# Fitting a nanobody to the helix and strands of a bacterial regulator

The starting design is a 112-residue nanobody that sits across helical and strand residues of a transcriptional regulator from an unclassified Spirochaetota bacterium. The target sequence may be just one domain of that protein. All structures and outcomes here are model predictions, and none comes from an experiment.

Target: MKKVEAVIRPSSLQRIKTELSSLGIHGITVLEAGGYARQRGHKELYKGKEYDAELIPKLMIMLVTKDDMVGKIVEKISEVCYSGEIGDGKIFISPIEDVYRIRTKENGEQAL

Starting nanobody: EVQLVESGGGLVQAGGSLRLSCVASGITISNHIIAWYRQPPGNERDWVATILRRGTAYADSVKGRFTVSRDNAKNTLYLQMNSLEPEDTATYYCWDFRHDIWGQGTLVTVSS

Predicted structure:
Amino acid sequence: MKKVEAVIRPSSLQRIKTELSSLGIHGITVLEAGGYARQRGHKELYKGKEYDAELIPKLMIMLVTKDDMVGKIVEKISEVCYSGEIGDGKIFISPIEDVYRIRTKENGEQAL
Amino acid sequence: EVQLVESGGGLVQAGGSLRLSCVASGITISNHIIAWYRQPPGNERDWVATILRRGTAYADSVKGRFTVSRDNAKNTLYLQMNSLEPEDTATYYCWDFRHDIWGQGTLVTVSS
């Protein structure tokens, strides 16, 4: 089992939900985040004006899935989020030892 | 039952303003990720803005002209649209992430 975490633009959320649902992925967690990197968040030129630095709104989505699904999920998230510009996001993949569903007391892949 | 109903659309001249409403029932908007989308005639739906619990995000094409706000007492999301351009002509929809539901839409026509 793998945990997939993706930092994405808010604009990508609806399409990601749709694409992941088509793969049978319905349980995703969404966290609100601020992005601060080498992109325009510190010093932004908009209509020729500079603005004070601030965190750029981002979302982090999190899900746990079977190992054989990771490639498809990464491909779908990447397709939705790709623009070629700074800020397309990142996907983090990490192993998960176990998952427990609190309501049913199921564990492992059955708890997904 | 969860429902979203948009209103406030109409005909407006370029440079004008409109305020759209999205009235929710069956959900409390203060706790939900809700977004505005628009569908220009003959085109796909485009993202406009997302309201989060602690912030908002806007498409580049509307930054500085459109503002999202909410009135929790009326369970209503607003889209204030200023400096309207003919390219803003579209049917405007609100979308709720959790239930994956759309309103019926409200038509905005911007004449030159």
């Amino acid at each position: 089992m793998k945990k997939v975490e993706a930092v994405i633009r808010p604009s990508s959320l609806q399409r990601i939900k749709t694409e992941l649902s088509s793969l049978g992925i319905h349980g995703i967690t969404v966290l609100e985040a601020g992005g601060y990197a080498r992109q325009r968040g510190h010093k932004e030129l908009y209509k020729g004006k500079e603005y004070d630095a601030e965190l750029i709104p981002k979302l982090m989505i999190m899900l746990v899935t079977k190992d054989d699904m990771v490639g498809k999920i990464v491909e779908k998230i990447s397709e939705v989020c790709y623009s070629g510009e700074i800020g397309d996001g990142k996907i983090f993949i990490s192993p998960i030892e176990d998952v427990y569903r609190i309501r049913t007391k199921e564990n492992g892949e059955q708890a997904l | 039952e969860v429902q979203l109903v948009e209103s406030g659309g109409g005909l407006v001249q370029a440079g004008g303003s409109l305020r759209l409403s999205c009235v929710a029932s069956g959900i409390t908007i203060s706790n939900h990720i809700i977004a505005w989308y628009r569908q220009p005639p003959g085109n796909e739906r485009d993202w406009v803005a997302t309201i989060l619990r602690r912030g908002t995000a806007y498409a580049d094409s509307v930054k500085g002209r459109f503002t999202v706000s909410r009135d929790n007492a009326k369970n209503t999301l607003y889209l204030q649209m200023n400096s309207l351009e003919p390219e803003d002509t579209a049917t405007y929809y609100c979308w709720d992430f959790r239930h994956d539901i759309w309103g019926q839409g409200t038509l905005v026509t911007v004449s030159s």

Residues are numbered sequentially along each chain, not by an antibody scheme. The nanobody's CDR3 loop lies against the target's helical Leu13, Gln14 and Lys17, with framework residues alongside at Ser11 and Gln14. CDR2 reaches Pro10 and the strand residues Glu32, Pro57 and Leu59, while CDR1 touches Leu13 and Val30.

Each round makes one substitution in the template, meaning the best design so far, and is judged against it.

## CDR2 at Glu32 and Pro10

What happens with Arg53Ser, where the nanobody's arginine makes a backbone hydrogen bond to the target's Glu32? The substitution is predicted to be advantageous, and it enters the template. Serine keeps that bond and adds another to Glu32. The new bond may help, but so may simply replacing a long, flexible side chain with a small one.

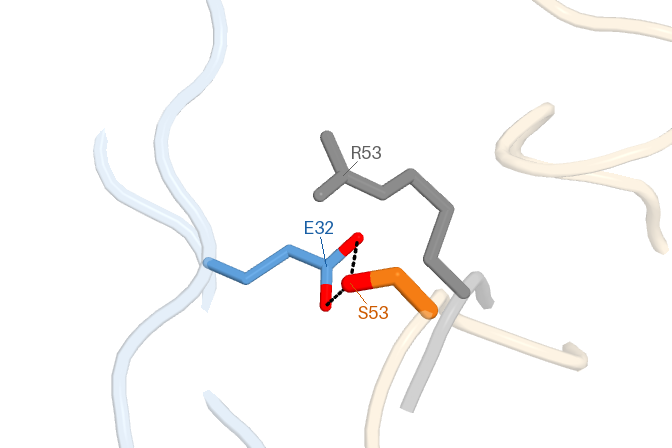
Arg53Ser beside the target's Glu32, with the old side chain gray, the new one orange and target residues blue. Only one of the repeated predictions is pictured each time, with dashes for its possible hydrogen bonds; the text goes by what most predictions agree on, which may be fewer bonds.

How does Thr50Phe fare, given that this CDR2 threonine rests against the target's Pro10? It is predicted to be severely damaging, and the model cannot place the nanobody with confidence. A phenyl ring probably needs more room than this spot offers.

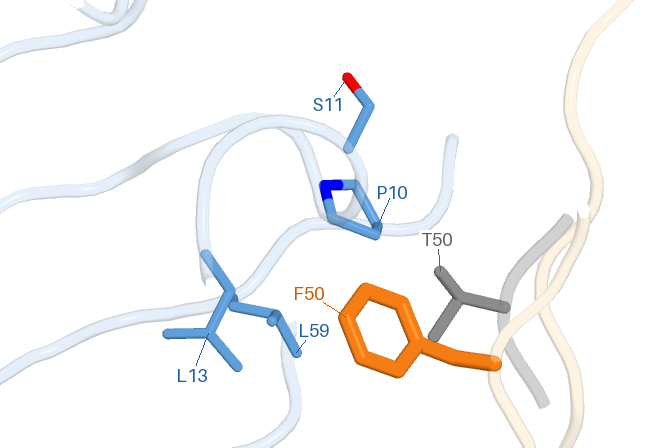
Thr50Phe with the target's Pro10, Ser11, Leu13 and Leu59.

## CDR3 at Lys17

The nanobody's Asp100 lies against the target's Lys17, so what does Asp100Thr do? Heavy damage is predicted, with no reliable binding pose. Losing a negative charge near the lysine could matter, as could a branched side chain disturbing the loop, but the contacts do not settle it.

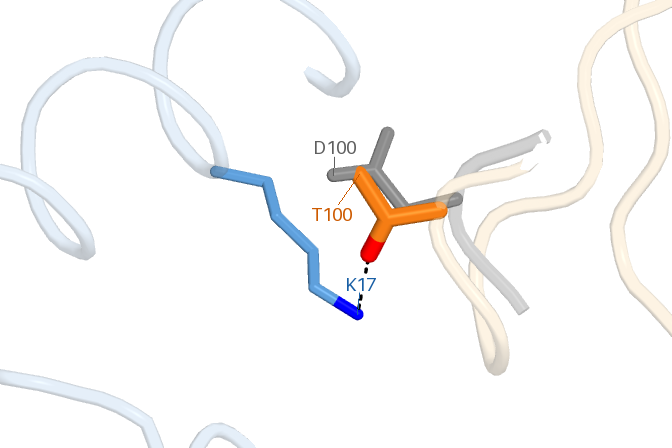
Asp100Thr near the target's Lys17.

What about Phe97His, where the phenylalanine touches the target's Leu13, Lys17 and Val30 and has a backbone hydrogen bond to Lys17? This is predicted to be advantageous, and His97 joins Ser53 in the template. Histidine preserves those contacts and adds a hydrogen bond to Lys17, so a flat ring with polar atoms seems to suit this partly greasy, partly charged patch. Elsewhere, the nanobody's Trp95 gains contact with Lys17, its Asp100 stops packing there, and its Leu52 slips off Leu59.

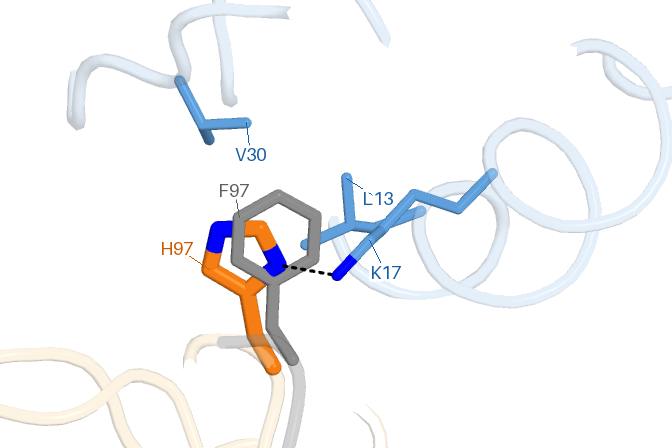
Phe97His among the target's Leu13, Lys17 and Val30.

## CDR1 and CDR2 along the strands

In the current template, Ile33 of CDR1 contacts the target's Glu32 and Leu59. Where does Ile33Met lead? The prediction is that it is damaging. Methionine keeps Leu59 and reaches Leu13 but leaves Glu32. Isoleucine's stiffer, branched shape may fill this space better.

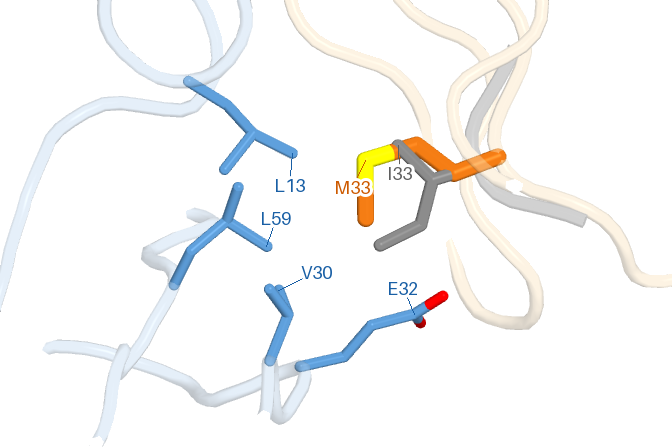
Ile33Met with the target's Leu13, Val30, Glu32 and Leu59.

What follows from Ala57Ile, at a CDR2 alanine that sits on the target's Pro10? The substitution is predicted to be strongly damaging. Isoleucine meets the target's Pro57 instead of Pro10, and the nanobody's Leu52 loses its own contact with Pro57. The added bulk seems to displace a neighbor from a useful position.

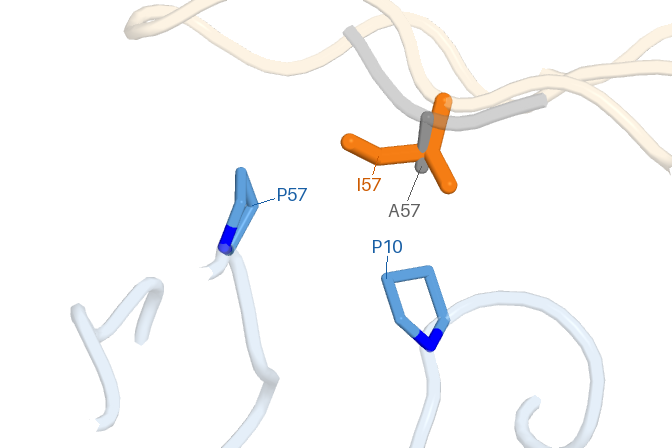
Ala57Ile with the target's Pro10 and Pro57.

## The helix at position 95 and the strands at position 52

Trp95 in CDR3 spans the target's Leu13, Gln14 and Lys17. How does the design respond to Trp95Ser? Severe damage is predicted, and no dependable pose emerges. Serine likely leaves bare most of the helix surface that the broad indole ring covers.

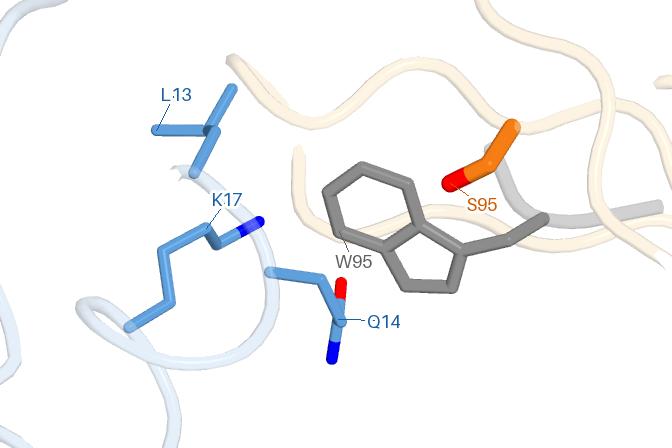
Trp95Ser facing the target's Leu13, Gln14 and Lys17.

And Trp95Gln, which puts a longer polar side chain in place of that same ring on the helix? It too is predicted to be highly damaging, again without a trustworthy pose. Length and hydrogen-bonding ability apparently cannot replace a wide, flat surface.

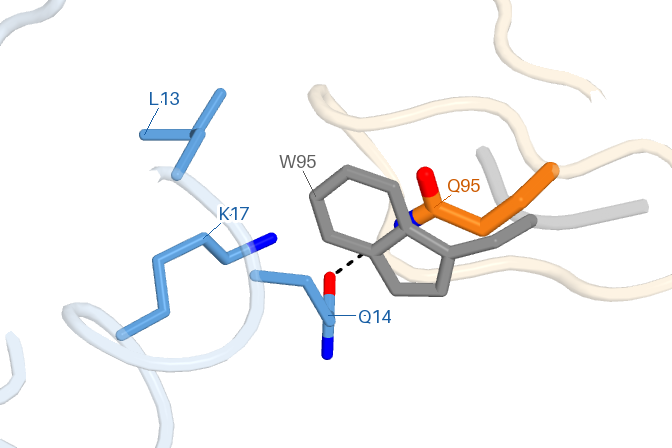
Trp95Gln opposite the target's Leu13, Gln14 and Lys17.

Back in CDR2, Leu52 nestles against the target's Glu32 and Pro57. What is the effect of Leu52Asn? It is predicted to be very damaging. Asparagine retains Glu32 but loses Pro57, while the nanobody's Arg54 picks up contacts with Glu32 and Ala33. Although similar to leucine in size, the polar amide is probably a poor partner for proline's hydrocarbon ring.

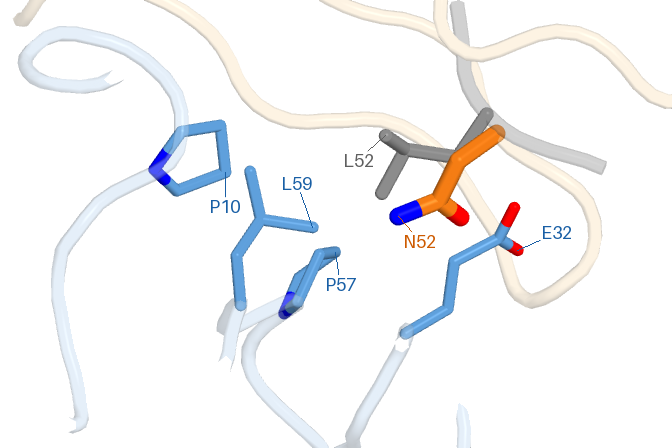
Leu52Asn with the target's Pro10, Glu32, Pro57 and Leu59.

How about Leu52Arg, which brings a positive charge to the leucine's place by Glu32 and Pro57? The model predicts serious damage and finds no convincing pose. Any attraction to the glutamate seems to be outweighed by the cost of fitting a long, charged side chain into a close-packed site.

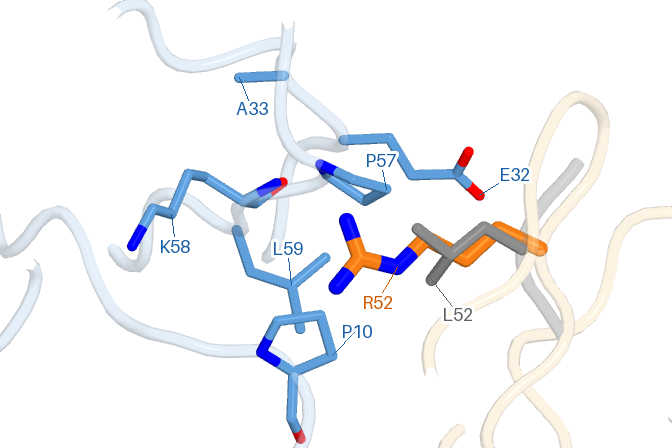
Leu52Arg laid onto the template's pose, with the target's Glu32, Pro57, Leu59 and their neighbors.

What does Trp95Phe do, with a smaller aromatic ring replacing the one on Leu13, Gln14 and Lys17? Even this conservative substitution is predicted to be badly damaging. Phenylalanine touches only Gln14. The nanobody's His97 shifts toward Gln14, giving up its packing on Val30 and Lys17 and its added hydrogen bond, and a new salt bridge from Asp100 to Lys17 does not compensate. Tryptophan's full size probably both covers the helix and holds His97 in place.

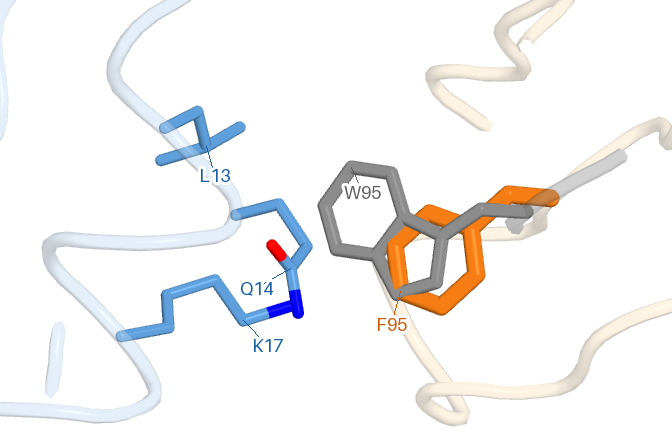
Trp95Phe beside the target's Leu13, Gln14 and Lys17.

## Around the CDR2 loop

The nanobody's Arg54 only grazes the target's Glu32 in the template. What comes of Arg54Thr? It is predicted to be tolerated, with no clear change, so the template keeps arginine. Threonine packs against Glu32 and hydrogen-bonds to it, including through backbone. The contacts do not explain why this brings no gain.

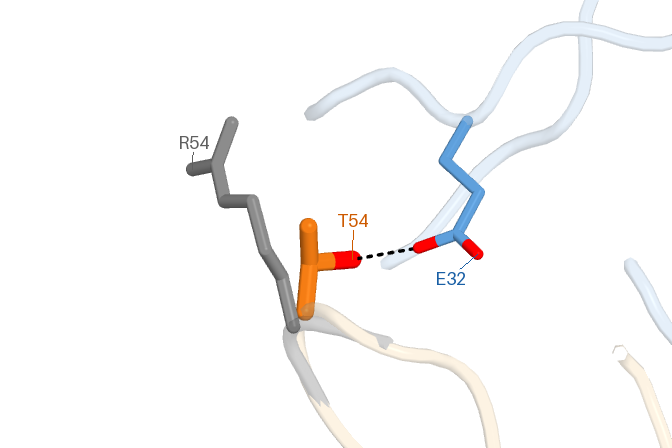
Arg54Thr next to the target's Glu32.

How does Leu52His play out, setting a polar ring where leucine meets Glu32 and Pro57? The predicted result is strongly damaging. Histidine keeps both contacts and adds Leu59, and the nanobody's Arg54 settles against Glu32 and Ala33. Contact alone is evidently not enough, and the ring's shape or polarity may be a poor match here.

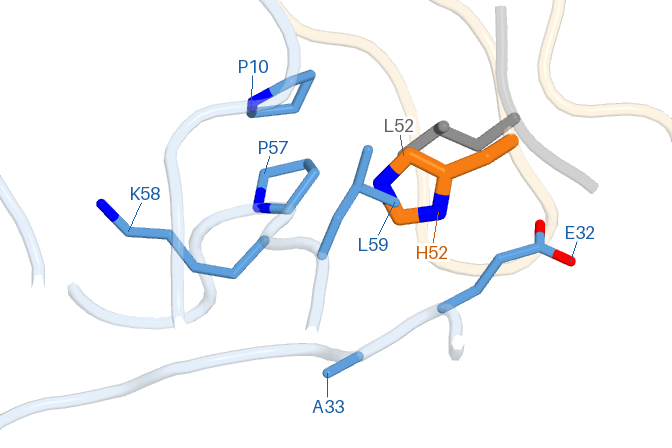
Leu52His with the target's Glu32, Pro57, Leu59 and surrounding residues.

What of Thr56Ala, at a CDR2 threonine that just brushes the target's Pro57? This is predicted to be tolerated, leaving things about level, and is not carried forward. Alanine is equally marginal to Pro57, which suggests this side chain contributes little.

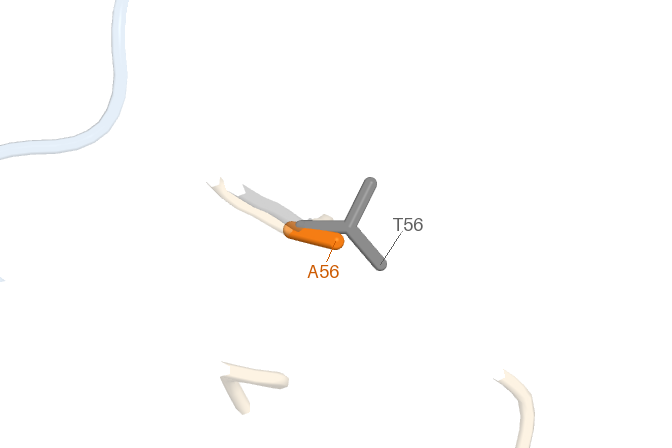
Thr56Ala, with no target residue close enough to be drawn.

Where does Leu52Tyr leave the design, with a large aromatic replacing the leucine at Glu32 and Pro57? Major damage is the prediction. Tyrosine holds those contacts and extends to Pro10 and Leu59, so the contacts alone do not account for the loss. Taken with asparagine, arginine and histidine, it suggests that the site prefers a compact, nonpolar side chain.

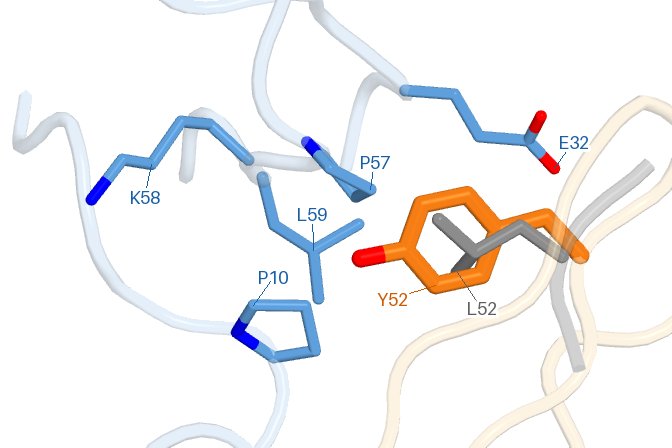
Leu52Tyr among the target's Pro10, Glu32, Pro57, Lys58 and Leu59.

What does Ser53Ala change, given the serine's hydrogen bonding to the target's Glu32? The substitution is predicted to be tolerated, with essentially no difference, and serine stays. Alanine keeps only the backbone bond. The earlier gain at this position therefore probably owes more to shedding arginine than to serine's hydroxyl.

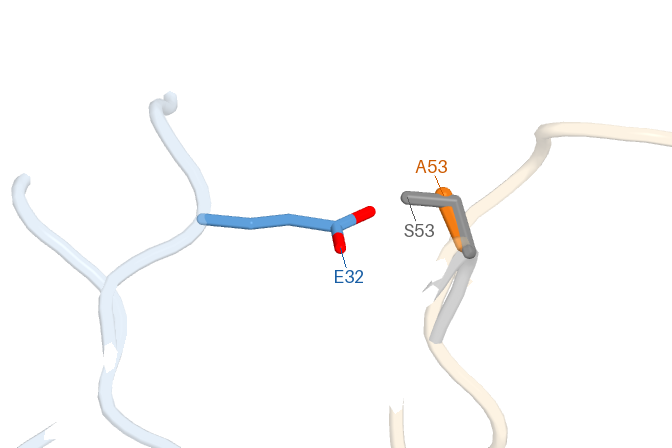
Ser53Ala beside the target's Glu32.

## The assembled interface

The best design carries Arg53Ser and Phe97His. It is predicted to be far better than the start, though the model is only moderately confident in its interface.

Final nanobody: EVQLVESGGGLVQAGGSLRLSCVASGITISNHIIAWYRQPPGNERDWVATILSRGTAYADSVKGRFTVSRDNAKNTLYLQMNSLEPEDTATYYCWDHRHDIWGQGTLVTVSS

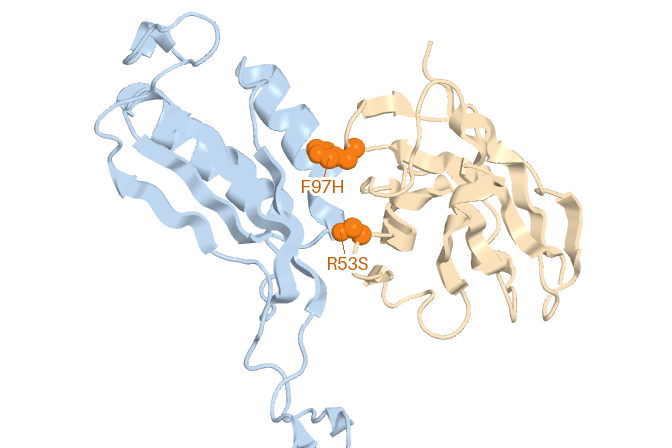
The whole final complex, with the target pale blue, the nanobody pale orange and the substituted side chains Ser53 and His97 as orange spheres.

## What this target wants

On the helix, the predictions favor tryptophan at nanobody position 95, covering the target's Leu13, Gln14 and Lys17. Beside it, they favor histidine at 97, which packs against Leu13 and Val30 while hydrogen-bonding to Lys17. Asp100 is worth keeping, although its role is unclear. The framework's Trp47 and Trp102 touch Ser11 and Gln14, but no round tests them.

Along the strands, the predictions favor branched, nonpolar side chains: Leu52 against the target's Glu32 and Pro57, and Ile33 against Glu32 and Leu59. Position 53 does best with a small residue that keeps the backbone bond to Glu32. Positions 54 and 56 each accept the one substitution tried.

The predictions argue against shrinking Trp95, putting polar or aromatic residues at 52, and adding bulk at Thr50 or Ala57, both of which face the target's Pro10. Extra contacts alone are a poor guide here, and a close match in size and chemistry appears to matter more.